# Design review: a nanobody against a bacterial NUDIX hydrolase

Target, a bacterial NUDIX hydrolase: MTNEILHNEKYLQLKAYVRENGTKWVYAHRPNAKDIAVIVPVVKKEDGEYVLFLITKRPPIFSENRAKYCLELPAGLVGDVNKDEDILEAIKRELAEESGYIADKIKICSKKVSSSAGMTSETSTIALACIDGLKEHKEPTDNDGGVICQRKLVKKEDVFEFIKDFELQGNAIGAQTLSGLFYYFFGK

Starting nanobody, numbered sequentially along the chain: EVQLVESGGGLVQPGGSLRLSCAASGFTFRFYDMSWVRQAPGKGLEWVSYIESYGGTKNYADSVKGRFTISRDNSKNTLYLQMNSLRAEDTASYYCARERIYGTGPDVWGQGTLVTVSS

Predicted starting complex, target first:
């Protein structure tokens, strides 16, 4: 069994897993990253906990599905900048760049969470970031090339209603957003 | 139907105080940042104050800092503007405005409430 490269771009390959019977499974692969870290930023304030969401524009999602915006969590590629960087350092860096928040503590919730196994080899690590909202934090330094349109804090108790309201406006919810929220609300 | 309805305007002497209210309906009020904007007779719109959806960050125009206080009660779907030490130049129609969650500027406006400050 072998994996063929059908098309190769700098950051993305189209590949085929060739079965013994000659049939092919065509998929997208990231050649330079070993994992994606998806971060649930939990900002603790005097009146409770808040989740930080990113509101993004994703041209393929808009063009194919007419969803103008997506609800996402901060996320980044492991090894994108430092090849020997461990996952915790990648998580802290990505969070700080995309949100400006400096986490006090990171908890790894799950590894190898697949995003769309029918179409891509991508898996993600899901992590919770504990943030003291009363501390001074920095400004975000990365809008992901204009992809990040807004950063929105939503109180823990309001998260599901906010998601439903966002969907009712014709927008999309990232699958790994829901995966991260599962661990926030129900993980141990 | 999304609606914003202002109240509390009126005639007041210089140095006096007024409290404006804005009743919100037809949307989930606590998810939206809110602003007050005013328009003096014959003039353009002037942004007055802004408050984050859960009441964290508040910002004020320099012309009203120290005199005006924005607040909100998300349990009552109501935005407030406390106006103290009123001056003649504060005479305007005051509008409650809902800020876009994504994008720039307000997407819903009230009809306004008139504040007149005169001797």
């Amino acid at each position: 069994m072998t994996n063929e490269i059908l098309h190769n771009e700098k950051y993305l390959q189209l590949k085929a897993y060739v079965r013994e019977n000659g049939t092919k499974w065509v998929y997208a692969h990231r050649p330079n990253a070993k994992d994606i870290a998806v971060i649930v930023p939990v900002v603790k304030k005097e009146d409770g906990e808040y989740v930080l969401f990113l509101i993004t524009k994703r041209p393929p999602i808009f063009s194919e599905n007419r969803a103008k915006y997506c609800l996402e969590l901060p996320a980044g590629l492991v090894g994108d900048v430092n090849k020997d960087e461990d996952i915790l350092e990648a998580i802290k860096r990505e969070l700080a760049e995309e949100s400006g928040y400096i986490a006090d503590k990171i908890k790894i919730c799950s590894k190898k969470v697949s995003s769309s196994a029918g179409m891509t080899s991508e898996t993600s690590t899901i992590a919770l970031a504990c943030i003291d909202g009363l501390k001074e934090h920095k400004e975000p330094t990365d809008n992901d090339g204009g992809v990040i349109c807004q950063r929105k804090l939503v109180k823990k108790e309001d998260v599901f209603e906010f998601i439903k309201d966002f969907e009712l406006q014709g927008n999309a919810i990232g699958a790994q957003t829901l995966s991260g929220l599962f661990y926030y609300f129900f993980g141990k | 139907e999304v609606q914003l309805v202002e109240s509390g305007g009126g005639l007041v002497q210089p140095g006096g105080s007024l409290r404006l209210s804005c009743a919100a309906s037809g949307f989930t009020f606590r998810f939206y940042d809110m602003s007050w904007v005013r328009q003096a007779p014959g003039k353009g719109l002037e942004w007055v104050s802004y408050i984050e959806s859960y009441g964290g960050t508040k910002n004020y125009a320099d012309s009203v800092k120290g005199r005006f206080t924005i607040s909100r009660d998300n349990s009552k779907n109501t935005l407030y503007l406390q106006m103290n030490s009123l001056r003649a130049e504060d005479t305007a129609s005051y509008y409650c405005a809902r800020e876009r969650i994504y994008g720039t500027g307000p997407d819903v406006w009230g009809q306004g409430t008139l504040v007149t400050v005169s001797s």

All structures and binding effects described here are computed predictions, and none has been measured.

1. F31Y + Y32N + S53W is predicted to make binding much weaker. In the starting design, CDR1 residue F31 lies against the target's helical D158, E161, F162 and D165, while its backbone hydrogen-bonds to target K152. The binder's Y32 hydrogen-bonds to target Q169, and S53 in CDR2 to target K152. The variant has no reliable pose. Tryptophan may crowd the space serine occupies, but any of the three mutations could be responsible. The starting design remains the parent.

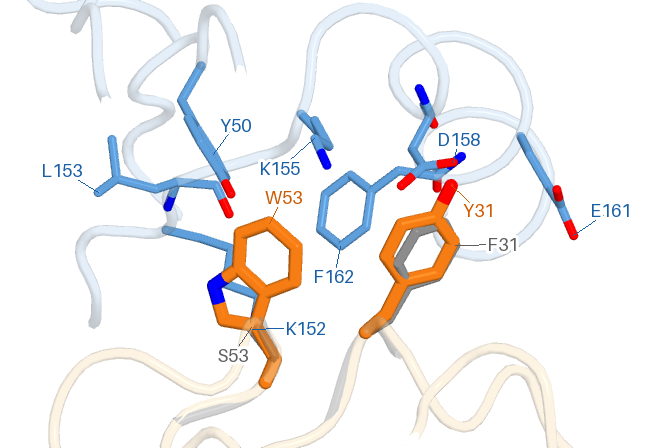
F31Y and S53W laid onto the parent's pose near target Y50, K152, D158 and F162, with old side chains gray, new ones orange and target residues blue. Dashes in these pictures mark polar contacts in a single prediction; only those that persist from model to model count as bonds in the text.

2. S53R + Y102V is expected to make the nanobody bind far worse. Y102 in CDR3 rests its ring against target I55, Y69 and F166 and hydrogen-bonds to target Q169 and N171. Valine lacks both the reach and the hydroxyl, and arginine at 53 would bring a positive charge near target K152. Both are plausible costs, though the variant's placement is too uncertain to tell them apart.

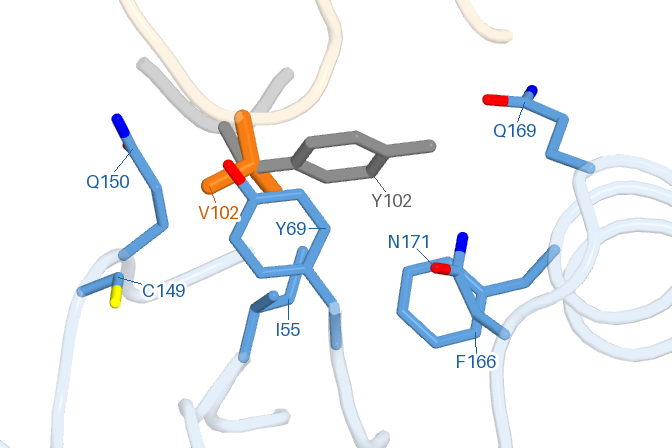
Y102V with target I55, Y69, F166, Q169 and N171.

3. R30N + Y102I is weaker than the parent in the prediction. R30 in CDR1 forms salt bridges with target D158 and E161, whereas neutral asparagine only grazes D158. I102 keeps target I55 and Y69 but gives up F166 and the tyrosine's hydrogen bonds. The binder's D33 also loses its salt bridge to target K152. New hydrogen bonds from binder T28 to target E161 and D165 apparently do not make up for the lost interactions.

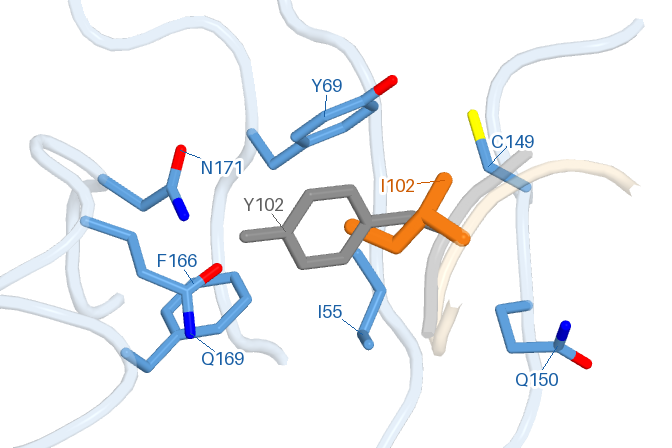
Y102I with target I55, Y69, F166, Q169 and N171.

4. Following R30K + Y32P, the target is predicted to be bound about as well as by the parent. Lysine preserves the salt bridges to target D158 and E161, suggesting that either long cation suits this acidic patch. Proline loses the hydrogen bond to target Q169 and only brushes K152, while binder T28 gains a hydrogen bond to target D165. The Y32 bond seems dispensable in this setting. The parent is unchanged.

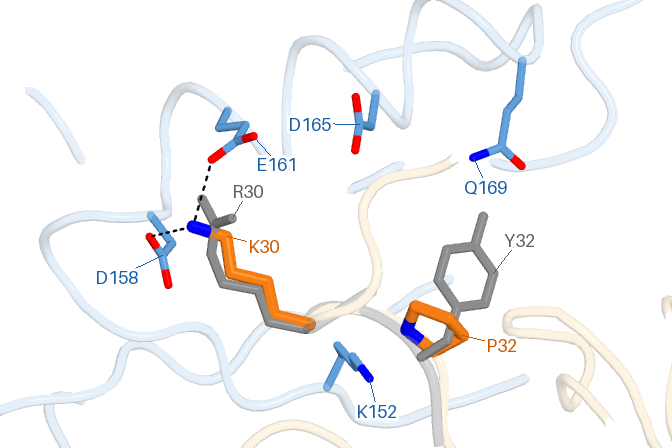
R30K and Y32P with target K152, D158, E161, D165 and Q169.

5. The binder is changed by Y54V + Y102D, with little net effect on modelled binding. Y54 in CDR2 contacts target Y50, V154, K155 and D158, hydrogen-bonding to D158 and the K155 backbone. Valine makes only nonpolar contact, with target Y50 and L153. D102 sits against target Y69 and C149 and hydrogen-bonds to Y69. Binder I101 trades its backbone bond to target Q150 for contact with Y69 and F166. This rearrangement may offset the loss of both tyrosines, but the variant is not adopted.

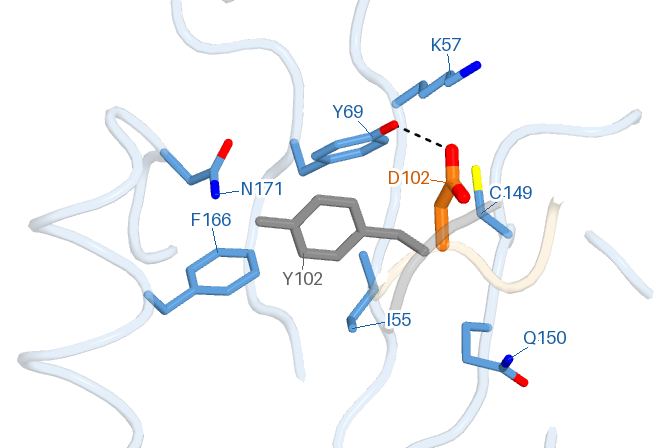
Y102D with target I55, Y69, C149, F166 and N171.

6. R30K + G56M makes predicted binding stronger. K30 again keeps the salt bridges to target D158 and E161. G56 in CDR2 has no persistent target contact, but methionine reaches K45, Y50 and L153 on the target's strands. Its flexible, nonpolar side chain probably supplies the gain by covering unused surface, although it is not tested alone. The variant becomes the parent, despite losing the salt bridge from binder D33 to target K152.

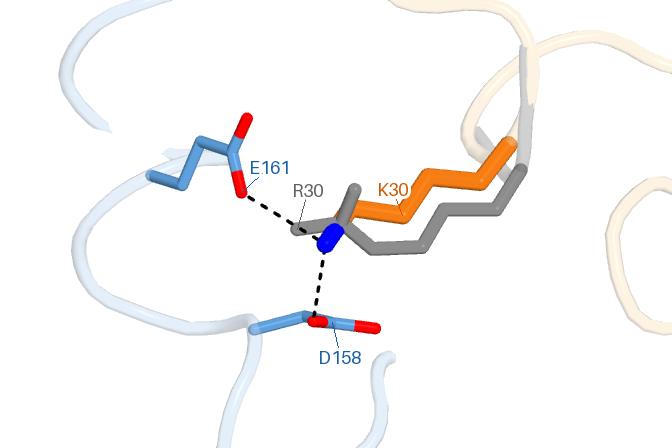
R30K with target D158 and E161.

7. Y54H + I101G is predicted to make the nanobody bind much worse. No dependable pose emerges. Histidine is shorter than tyrosine and may miss the hydrogen bonds to target K155 and D158. I101 bonds to target Q150 through its backbone, which glycine could also do, but the added flexibility may unsettle CDR3.

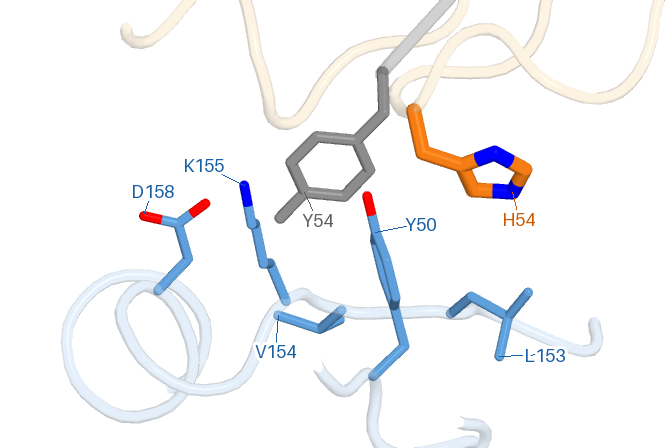
Y54H with target Y50, V154, K155 and D158.

8. F31W + Y102L is far weaker than the parent in the model. The complex cannot be placed with confidence. Tryptophan may be too large for the site F31 occupies beside target E161, F162 and D165, and leucine cannot reproduce Y102's hydrogen bonds to target Q169 and N171. Their separate effects are unknown.

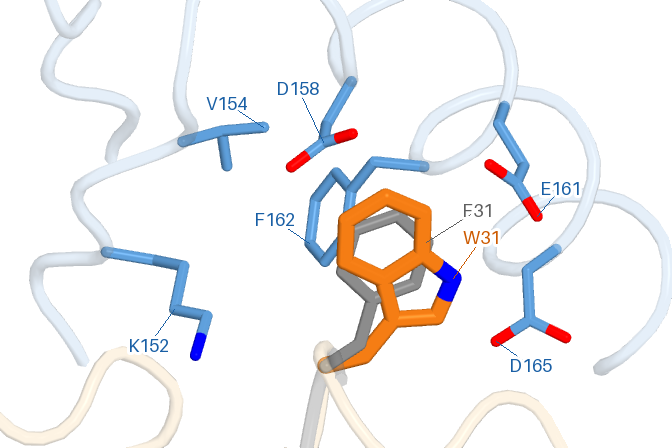
F31W with target K152, D158, E161, F162 and D165.

9. Following T28R + Y54R, the target is expected to be bound far worse than by the parent. In this parent, CDR1 residue T28 hydrogen-bonds to target D165. Arginine might seem a good partner for that acid, yet the variant finds no convincing pose. At 54, it replaces an aromatic ring with a cation beside target K155, a possible source of repulsion.

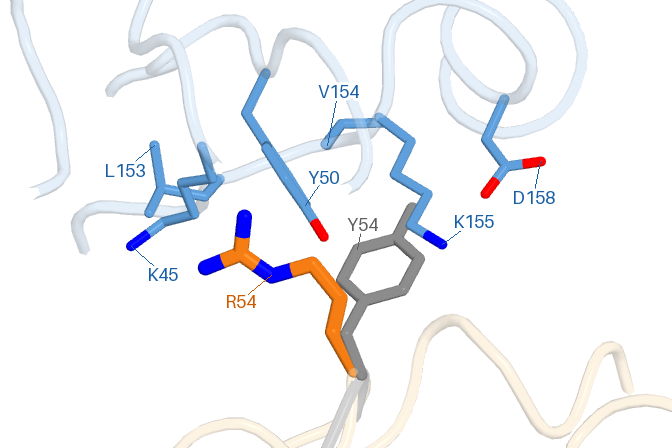
Y54R laid onto the parent's pose near target K45, Y50, K155 and D158.

10. The binder is changed by I101L + Y102I, and predicted binding improves. L101 keeps the backbone bond to target Q150 and adds side-chain contact with I55, K152 and F166. I102 lies against target I55, Y69, C149 and Q150, without the tyrosine's hydrogen bonds. Y102I also appears in the weaker variant 3, so its context seems to matter: here K30 retains the charge, and leucine covers the F166 surface that tyrosine vacates. This variant becomes the parent.

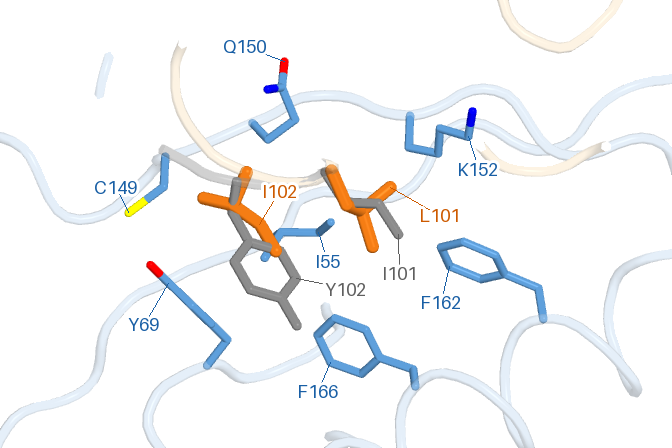
I101L and Y102I with target I55, Y69, C149, Q150, K152 and F166.

11. R100S + I102Y + P106A makes computed binding stronger. The restored Y102 regains target F166 and the hydrogen bonds to Q169 and N171, and binder D33 recovers its salt bridge to target K152. L101 lets go of target I55, Q150 and K152 and now rests against F162. S100 only skims target Q150, and neither the old R100 nor either residue at 106 makes steady contact, so any benefit there may come through CDR3 shape. All three mutations are carried into the new parent.

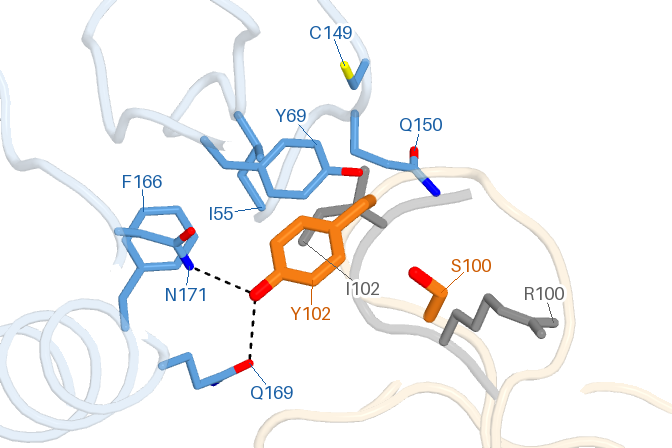
R100S and I102Y with target I55, Y69, Q150, F166, Q169 and N171.

12. Y32F + Y54A is expected to make the nanobody bind far worse. F32 has no hydroxyl for target Q169, and A54 keeps only target Y50. The losses spread: binder F31 leaves target D165, M56 leaves target Y50, and Y102 loses its bond to Q169. Since variants 4 and 5 tolerate losing either tyrosine, the cause may be the combination, or alanine being too small to fill the space as valine does.

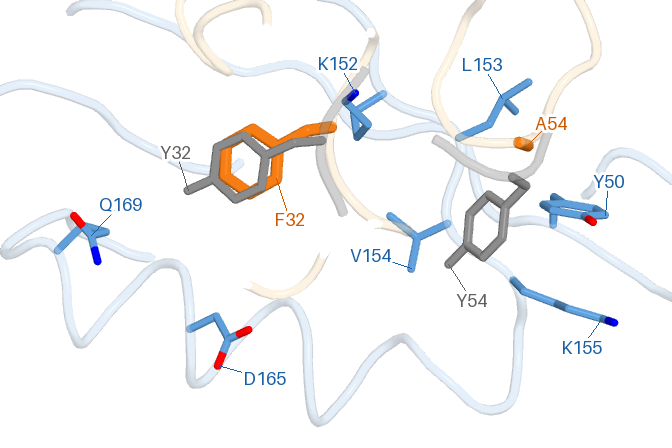
Y32F and Y54A with target Y50, K152, V154, K155 and Q169.

13. K30R + F31Q is predicted to be much weaker than the parent. Arginine makes the same salt bridges as lysine, which points to position 31 as the likelier cause. Glutamine keeps the backbone bond to target K152 and contact with F162, but loses D158, E161 and D165. A flexible polar chain appears to be a poor substitute for a flat ring against this helix.

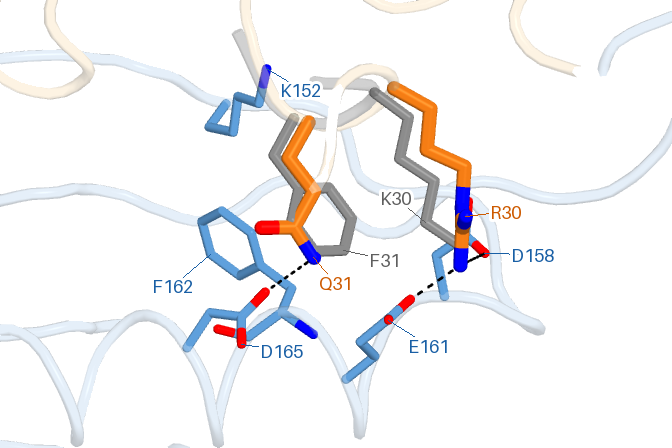
K30R and F31Q with target K152, D158, E161, F162 and D165.

14. Following F31H + G103N, the target is bound far worse than by the parent in the prediction. H31 retains most of phenylalanine's contacts, losing target D158 but adding a hydrogen bond to D165. G103 in CDR3 only brushes target C149 and Q150, while N103 makes a backbone bond to Q150, and binder L101 gains target K152. These contacts do not explain so large a drop. Burying a more polar ring or straining the loop by replacing glycine are both possibilities.

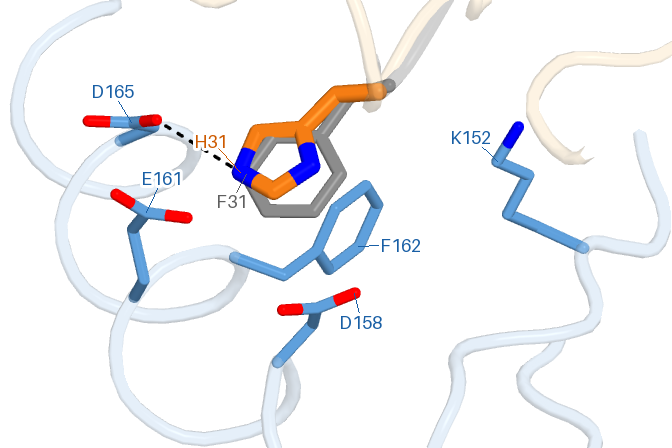
F31H with target K152, D158, E161, F162 and D165.

15. The binder is changed by L101F + Y102F, and modelled binding is greatly impaired. F101 gains a backbone bond to target Q150 but loses leucine's contact with F162. F102 keeps only target Y69, giving up I55, F166 and the hydrogen bonds to Q169 and N171. The missing hydroxyl may let the ring shift, or the bulkier neighbour may displace it.

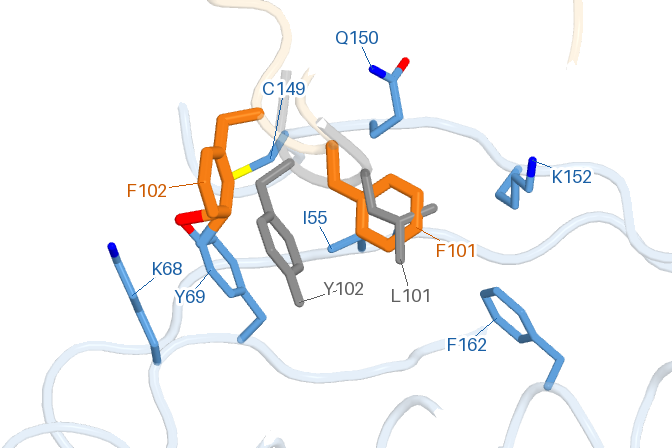
L101F and Y102F with target I55, Y69, Q150 and F162.

16. F31L + G103K is predicted to make binding much weaker. L31 keeps the backbone bond to target K152 and contact with F162 and D165, but misses D158 and E161. K103 makes only glancing contact with target Q150. Binder Y32 gains a hydrogen bond to target D165 as T28 loses its own, and L101 gains target K152. Nonpolar character alone may not suffice at 31, although the loss of G103 could also contribute.

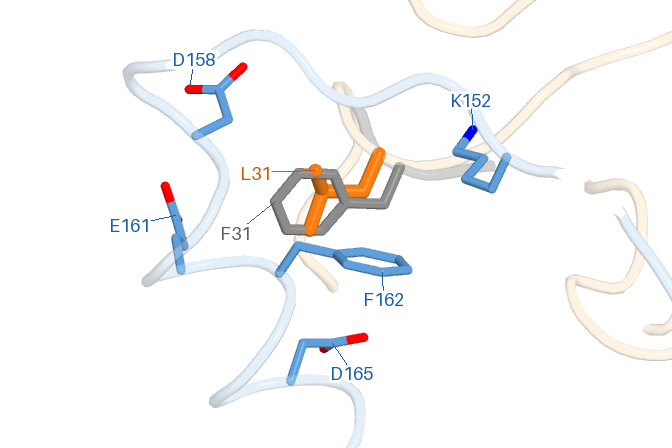
F31L with target K152, D158, E161, F162 and D165.

The best design is variant 11, which carries R30K + G56M + R100S + I101L + P106A and is predicted to bind far better than the start, with a confidently modelled interface.

Final sequence: EVQLVESGGGLVQPGGSLRLSCAASGFTFKFYDMSWVRQAPGKGLEWVSYIESYGMTKNYADSVKGRFTISRDNSKNTLYLQMNSLRAEDTASYYCARESLYGTGADVWGQGTLVTVSS

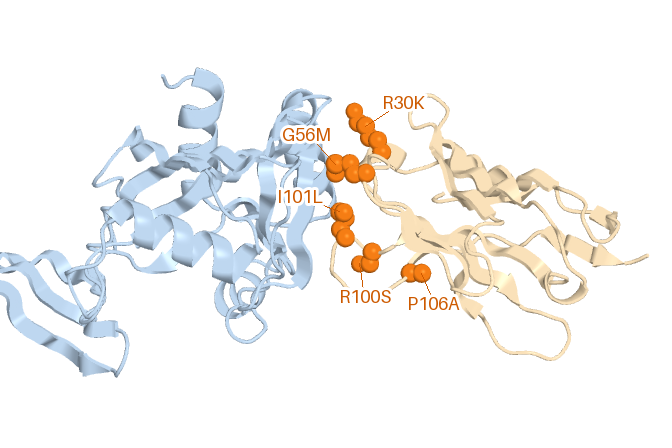
The whole final complex, with the target pale blue, the binder pale orange and side chains that differ from the start as orange spheres.

Against the target's helical face, the predictions favor lysine or arginine at binder position 30 for D158 and E161, with phenylalanine at 31. Every variant replacing F31 fares far worse, though each carries another mutation. Binder T28 and Y32 add hydrogen bonds to target D165 and Q169. Along the target's strands, the favored arrangement is D33 and a small polar S53 for K152, tyrosine at 54 for the surface from Y50 to D158, and methionine at 56 for K45, Y50 and L153.

In CDR3, the predictions favor leucine at 101 beside tyrosine at 102, which spans target I55, Y69 and F166 and bonds to Q169 and N171, with S100 and A106 retained. Valine at 54 and isoleucine or aspartate at 102 hold up in particular combinations. With the caution that no mutation is tested alone, the changes to avoid are replacing F31 or G103, removing the charge at 30, adding bulk at 53, and putting alanine, histidine or arginine at 54.